The target, a UPF0033 domain-containing protein, posed a problem of mixed chemistry. Its largely helical binding site set small hydrophobic side chains among acidic and basic ones, so a binder had to cover nonpolar surface while accommodating charges of both signs. The binder was a nanobody (VHH) of 124 residues. All structures and outcomes here came from computational prediction, and none was verified experimentally.

Target sequence: MDVKPNYTLDVRGEVCPVPDVETKRKLKTMQSGEVLEVLIDYPLSKERIPQGVKEVGGEVLAIEEIGPSEWRILIKKL

Starting nanobody: QVQLVESGGGSVQAGGSLRLSCAASGSLSNFDMLAWFRQAPGKGREGVAVIDDDKYYADAVKGRFTISQDNAKNTLYLQMNSLKPEDTAMYYCAAADPRDDDSVLRFEARFSYWGQGTQVTVSS

Residues were numbered sequentially along each chain, not by an antibody scheme, and every mutation was in the nanobody. In the starting model, its CDR1 loop met target Arg25, CDR2 lay across target Pro17, Asp20, Val21 and Lys24, and CDR3 reached target Glu14, Val18 and Glu22. Each candidate was built from, and compared with, the best design so far.

## Candidate 1: position 28

The first mutation, leucine 28 to isoleucine, altered a CDR1 residue with no stable contact to the target. It was predicted to be harmless but brought no gain, and the starting design was kept. Ile28 also stayed clear of the target, which probably explained the indifference.

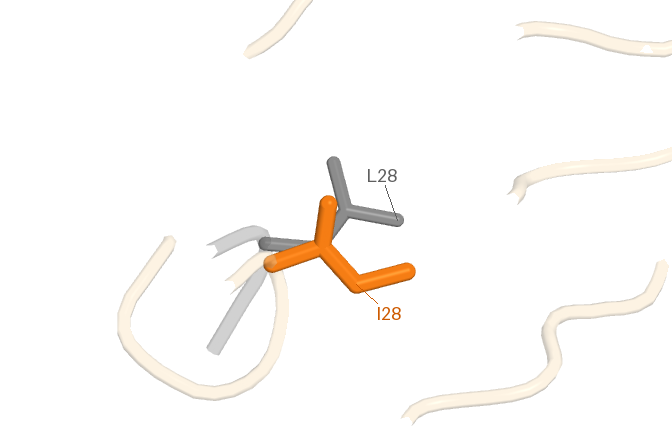
Leucine 28 to isoleucine, with no target residue near enough to draw; close-ups show old side chains in gray, new ones in orange and target residues in blue. The close-ups each come from a single predicted structure, whose polar contacts are dashed; the text follows the consensus of the predictions, so the two can differ.

## Candidate 2: position 106

Arginine 106 to tryptophan replaced a CDR3 residue that formed a salt bridge with target Glu14 and a hydrogen bond to the backbone of target Gly13. Computed binding stayed about level, and the mutation was not adopted. Trp106 only grazed Glu14. The arginine's bonds apparently added little, perhaps because water competed for them on this target loop.

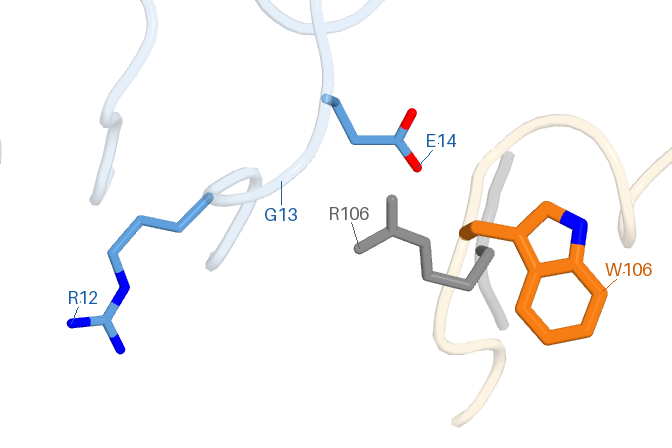
Arginine 106 to tryptophan, beside target Arg12, Gly13 and Glu14.

## Candidate 3: position 56

In CDR2, tyrosine 56 to tryptophan enlarged a ring that rested on target Pro17, Asp20, Val21 and Lys24. The calculation disfavored it. Trp56 covered the same residues, but binder Asp52 and Asp54 lost salt bridges to target Lys28 and Lys24, respectively, and binder Asp32 lost a backbone hydrogen bond to target Arg25. The bulkier ring may have displaced its neighbors.

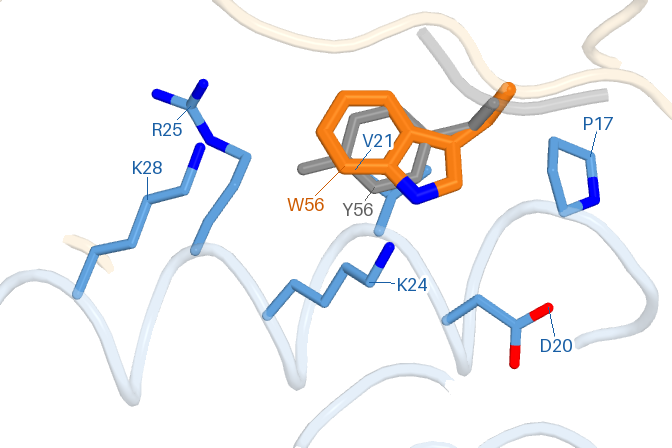
Tyrosine 56 to tryptophan, with target Pro17, Asp20, Val21 and Lys24.

## Candidate 4: position 33

Methionine 33 to tryptophan changed a CDR1 side chain that lay against target Arg25. Computed binding went down. Trp33 reached target Val21 as well, but Arg25 lost its backbone hydrogen bond from binder Asp32 and its salt bridge with binder Asp52. Flexible methionine probably left room for these polar contacts where a rigid indole did not.

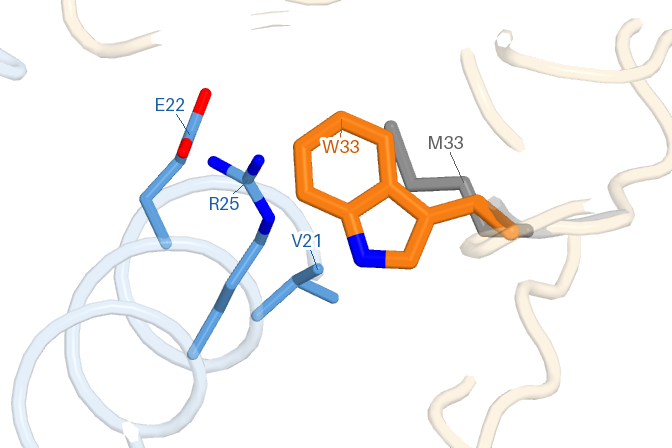
Methionine 33 to tryptophan, near target Val21, Glu22 and Arg25.

## Candidate 5: positions 56 and 57

This candidate combined tyrosine 56 to glutamate with tyrosine 57 to arginine. The first ring covered the target patch around Val21, while the second only brushed target Pro17. The pair was predicted to be very harmful. No reliable binding pose emerged, so new contacts could not be assigned. Placing an acid near target Asp20 in place of a packed ring was a plausible cause, although the mutations were not separated.

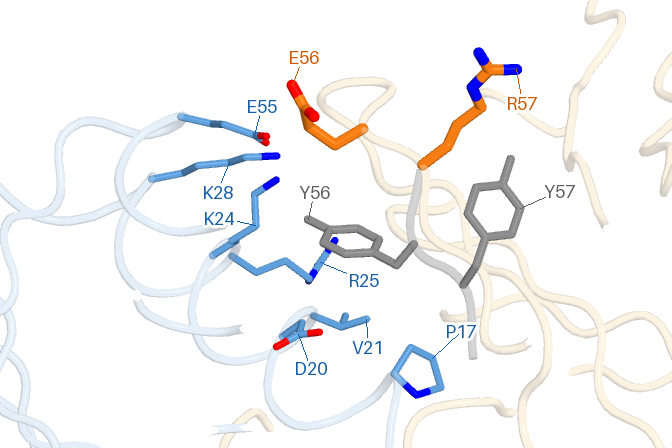
Tyrosine 56 to glutamate and tyrosine 57 to arginine, overlaid on the earlier design's pose near target Pro17, Asp20, Val21 and Lys24.

## Candidate 6: position 34

Leucine 34 to valine shortened a CDR1 residue that made no lasting target contact. The calculation showed no clear preference, so leucine stayed. Val34 likewise lay outside the interface, and the nanobody seemed to tolerate the smaller side chain.

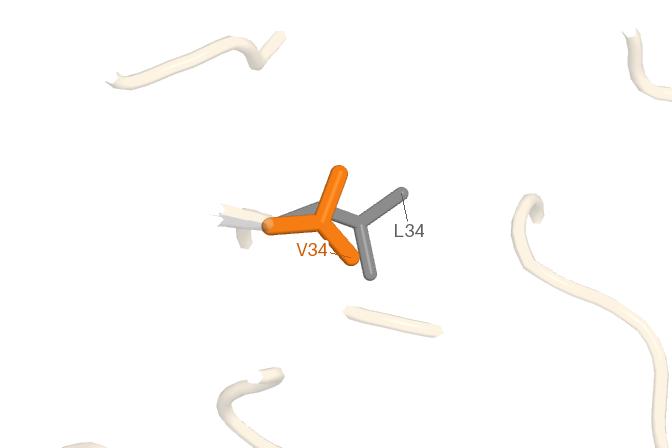
Leucine 34 to valine, with no target residue close enough to show.

## Candidate 7: position 57

Tyrosine 57 to methionine removed the CDR2 ring that lightly touched target Pro17. The mutation was predicted to be neutral and was set aside. Met57 merely skimmed target Cys16 and Pro17, suggesting that this position contributed little packing.

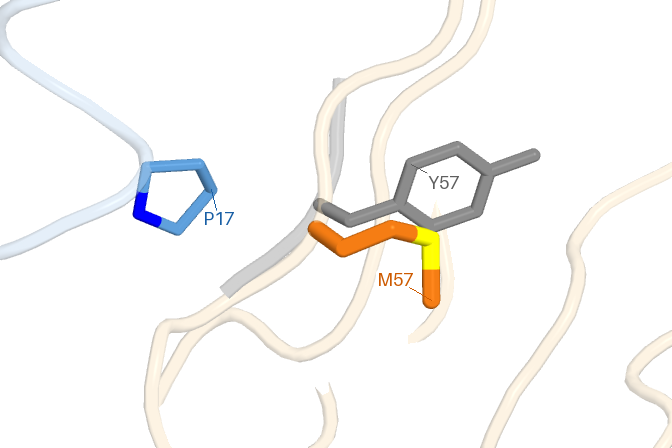
Tyrosine 57 to methionine, next to target Pro17.

## Candidate 8: positions 54, 56 and 107

Aspartate 54 to glutamate, tyrosine 56 to aspartate and phenylalanine 107 to tyrosine were made together. Asp54 had paired with target Lys24 and Lys28, and Tyr56 had covered the patch around target Val21. Phe107, in CDR3, had packed against target Val18, Val21 and Glu22, with a backbone hydrogen bond to Glu14. Computed binding fell sharply, and the model could not place the binder with confidence. Making both aromatic positions more polar may have spoiled the coverage of the target's valines, but no single mutation could be blamed.

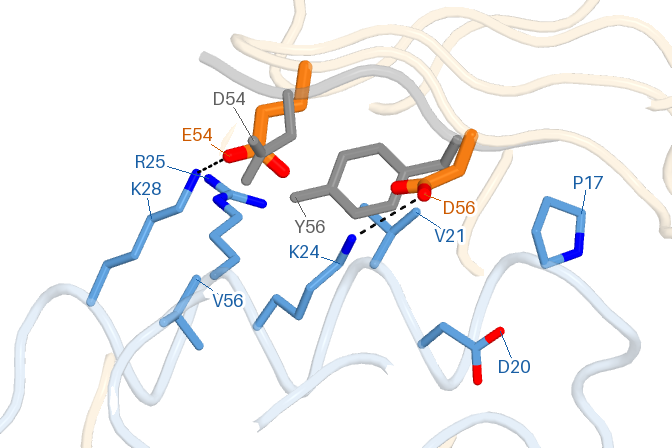
Tyrosine 56 to aspartate and aspartate 54 to glutamate, with target Asp20, Val21, Lys24 and Lys28.

## Candidate 9: position 56

Tyrosine 56 to phenylalanine removed only the hydroxyl from the ring lying on target Pro17, Asp20, Val21 and Lys24. Computed binding was essentially unchanged, and tyrosine was retained. Phe56 kept this packing except at Pro17, while binder Asp52 lost its salt bridge to target Lys28. A ring of this size evidently mattered more than its hydroxyl.

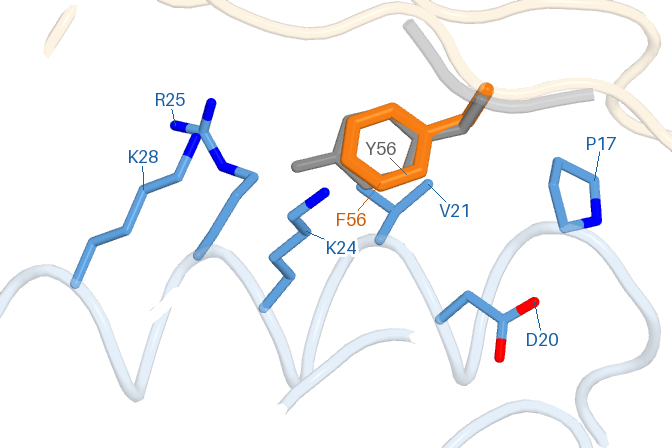
Tyrosine 56 to phenylalanine, with target Pro17, Asp20, Val21 and Lys24.

## Candidate 10: positions 104 and 110

In CDR3, valine 104 to histidine accompanied arginine 110 to lysine. Val104 had no stable target contact, whereas Arg110 both packed and formed a salt bridge with target Glu22. The calculation favored the pair, and this became the best design so far. Lys110 kept the salt bridge without the packing, and His104 stayed off the target. These contacts did not explain the gain or show which mutation produced it.

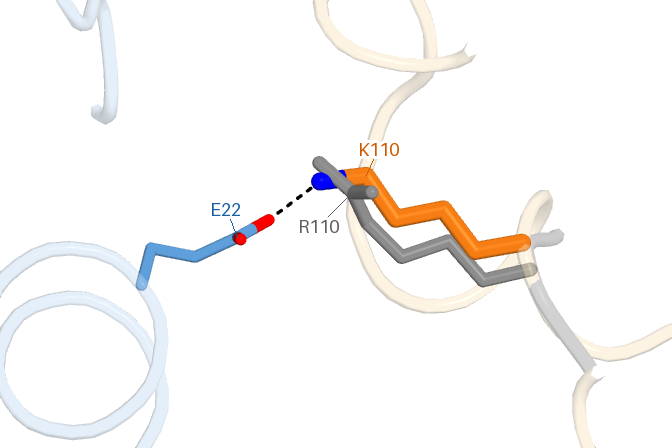
Arginine 110 to lysine, opposite target Glu22.

## Candidate 11: position 107

Phenylalanine 107 to leucine replaced the ring spanning target Val18, Val21 and Glu22, at a residue whose backbone bonded to target Glu14. It was strongly disfavored by the calculation. Leu107 retained only the Val18 contact. Binder Arg106 also lost its hydrogen bond to target Gly13, and binder Asp54 came close to the like charge of target Glu55. Hydrophobicity alone seemed insufficient here, with the broad phenyl ring probably needed to seat the loop.

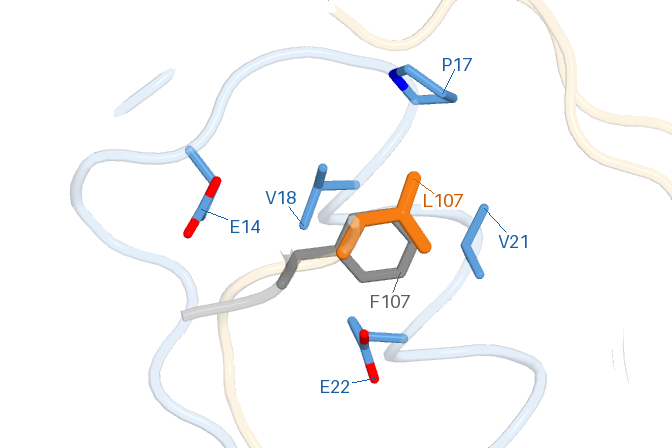
Phenylalanine 107 to leucine, among target Glu14, Val18, Val21 and Glu22.

## Candidate 12: positions 30, 31 and 54

This candidate carried asparagine 30 to aspartate, phenylalanine 31 to leucine and aspartate 54 to phenylalanine. The two CDR1 residues had no persistent target contact, and Asp54 at this stage paired with target Lys28. Computed binding went up, and all three mutations entered the best design so far.

Phe54 packed against target Lys24, Glu55 and Val56, while Asp30 and Leu31 remained away from the target. Binder Tyr56 regained contact with target Pro17, although binder Arg106 and Phe107 lost hydrogen bonds to target Gly13 and Glu14. Covering a valine and the carbon chains of charged residues may have outweighed a salt bridge, but Phe54 was not tested without its companions.

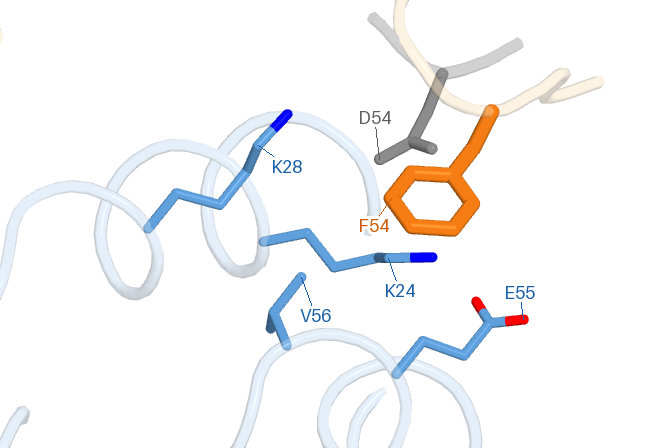
Aspartate 54 to phenylalanine, with target Lys24, Lys28, Glu55 and Val56.

## Candidate 13: positions 32, 50 and 54

Aspartate 32 to isoleucine, valine 50 to leucine and phenylalanine 54 to tryptophan came next. Asp32 by then only grazed target Arg25, Val50 in CDR2 packed against target Val21, and Phe54 lay on target Lys24, Glu55 and Val56. Together the mutations were predicted to be very harmful.

Trp54 added packing on target Lys28 and a hydrogen bond to Glu55, and binder Phe107 recovered its backbone bond to target Glu14. However, Leu50 lost Val21, and Ile32 offered Arg25 no opposite charge. Either change might have outweighed the added contacts, though the cause was not isolated.

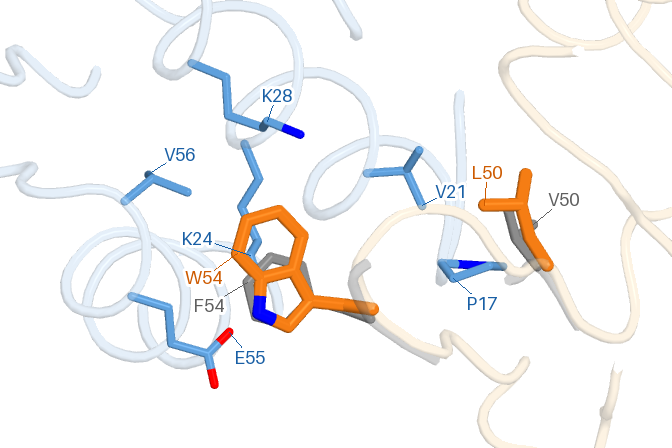
Phenylalanine 54 to tryptophan and valine 50 to leucine, with target Val21, Lys24, Lys28, Glu55 and Val56.

## Candidate 14: position 54

Phenylalanine 54 to arginine put a positive charge where the ring had met target Lys24, Glu55 and Val56. The result was a drop in computed binding. Arg54 formed a salt bridge with Glu55, and binder Phe107 regained its backbone bond to target Glu14, but the ring's packing was gone and the new charge sat near target Lys28. With both charges present nearby, this patch seemed better suited to a neutral phenyl ring.

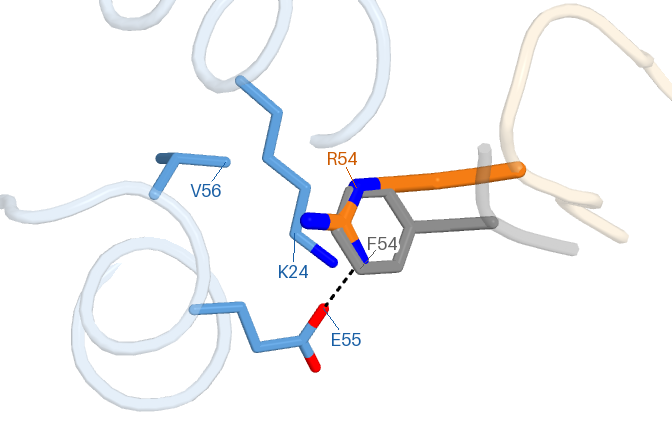
Phenylalanine 54 to arginine, beside target Lys24, Glu55 and Val56.

## Candidate 15: positions 56 and 107

Tyrosine 56 to valine was paired with phenylalanine 107 to tyrosine, altering both rings that met target Val21. The calculation heavily disfavored the combination. Val56 no longer reached target Lys24, and Tyr107 lost target Glu22. Binder Phe54 moved from target Glu55 and Val56 to Val21 and Arg25, while binder Asp53 settled against target Lys28. The interface appeared to have shifted, perhaps because of the smaller side chain, the added hydroxyl or both.

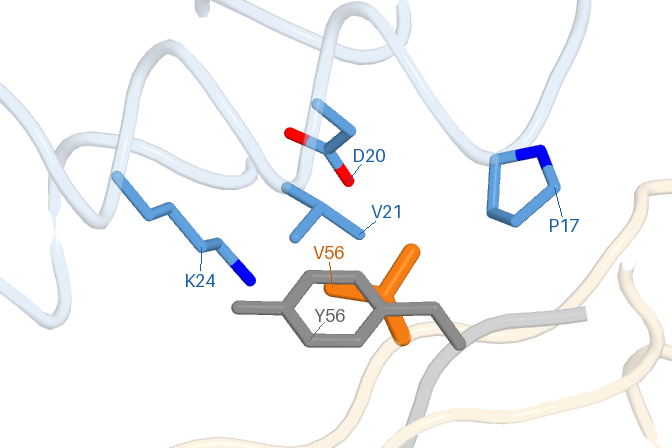
Tyrosine 56 to valine, with target Pro17, Asp20, Val21 and Lys24.

## Candidate 16: positions 53 and 107

Aspartate 53 to tyrosine replaced a CDR2 salt-bridge partner of target Lys28, and phenylalanine 107 to threonine replaced the ring on target Val18, Val21 and Glu22. Computed binding dropped steeply. No dependable pose was obtained. Given the result with leucine, losing the ring at 107 was a likely cause, though removing the acid may have contributed.

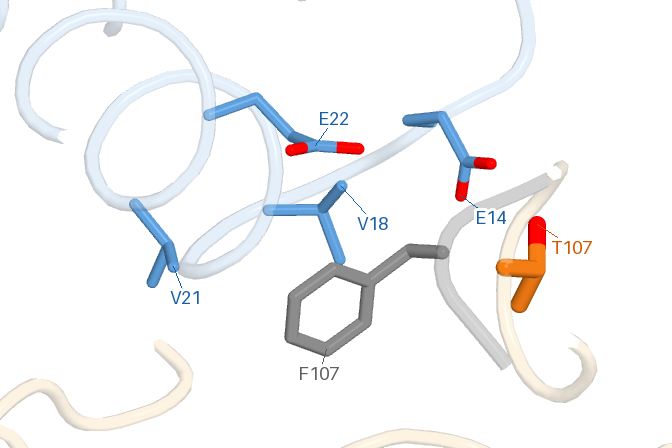
Phenylalanine 107 to threonine, overlaid on the earlier design's pose beside target Glu14, Val18, Val21 and Glu22.

## Candidate 17: position 97

Aspartate 97 to glutamate lengthened a CDR3 residue that had no stable target contact. The mutation was predicted to be helpful and gave a new best design so far. Glu97 did not engage the target either, but binder Asp102 gained a salt bridge with target Arg25, binder Asp52 switched from Arg25 to target Lys28, and binder Lys110 packed against target Glu22. The benefit was probably indirect, arising from an adjusted loop conformation.

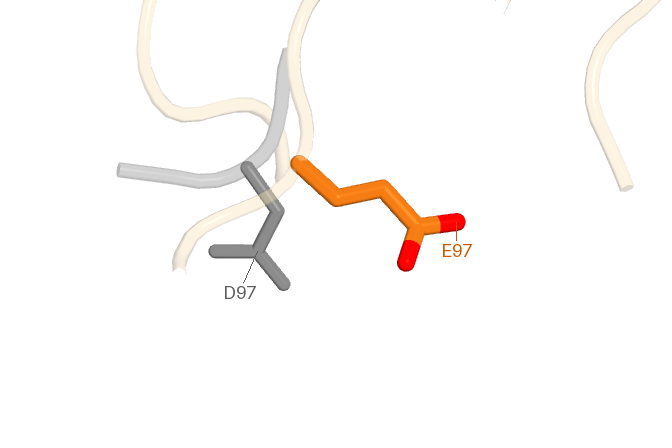
Aspartate 97 to glutamate, with no target residue within drawing range.

## Candidate 18: positions 57, 102 and 110

Tyrosine 57 to histidine was combined with aspartate 102 to serine and lysine 110 to leucine. Tyr57 brushed target Cys16 and Pro17, Asp102 paired with target Arg25, and Lys110 packed and paired with target Glu22 while lying near Arg25. Computed binding declined. His57 kept the light contacts, but Ser102 left the target and Leu110 scarcely reached Glu22. The lost salt bridges probably cost more than was gained by relieving repulsion with Arg25, although their separate effects were unknown.

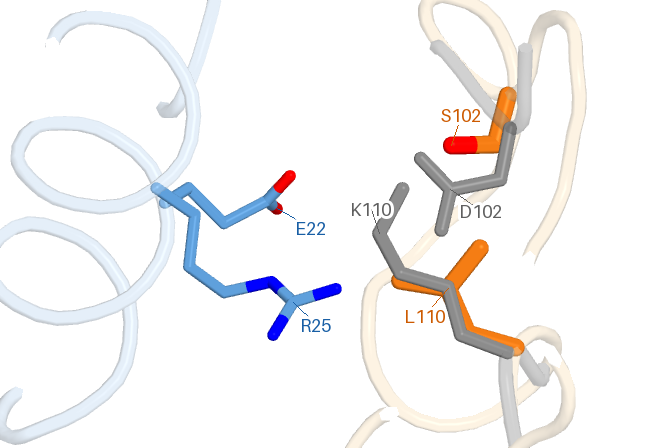
Lysine 110 to leucine and aspartate 102 to serine, near target Glu22 and Arg25.

## The final design and the target's preferences

Candidate 17 was the best overall, with a confidently modelled interface and computed binding far above that of the start. It carried Asp30, Leu31, Phe54, Glu97, His104 and Lys110.

Final nanobody: QVQLVESGGGSVQAGGSLRLSCAASGSLSDLDMLAWFRQAPGKGREGVAVIDDFKYYADAVKGRFTISQDNAKNTLYLQMNSLKPEDTAMYYCAAAEPRDDDSHLRFEAKFSYWGQGTQVTVSS

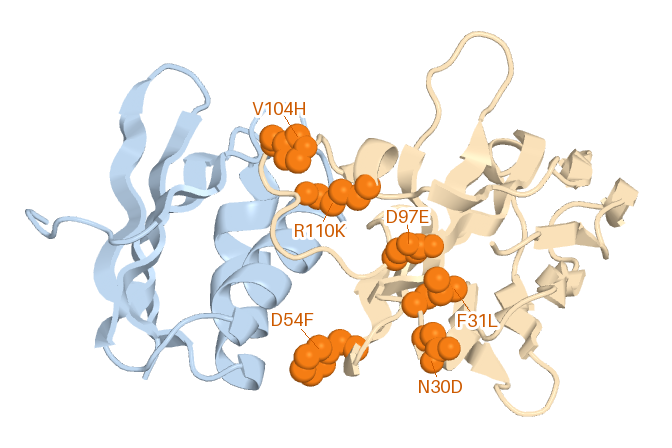
The final complex, with the target in pale blue, the binder in pale orange and side chains that differ from the start as orange spheres.

The predictions favored an interface built on aromatic rings of moderate size: phenylalanine at binder position 107 over target Val18, Val21 and Glu22, and tyrosine or phenylalanine at 56 over target Asp20, Val21 and Lys24. At 54, phenylalanine against target Lys24, Glu55 and Val56 was preferred to arginine. Binder Met33 and Val50 completed the packing on target Arg25 and Val21.

Around this core, the favored design matched the target's charges. Binder Asp32 and Asp102 met target Arg25, Asp52 and Asp53 met target Lys28, and Lys110 met target Glu22. Binder Asp59 paired with target Arg48 but was never varied. Positions 57 and 106 were more tolerant, and Glu97 showed that a residue outside the interface could still improve predicted binding.

The calculations argued against tryptophan at 33 or 56, a positive charge at 54 and leucine at 107. Small or acidic residues at 56, more polar residues at 107 and removal of the charges at 102 and 110 were also disfavored, though only as parts of combined mutations.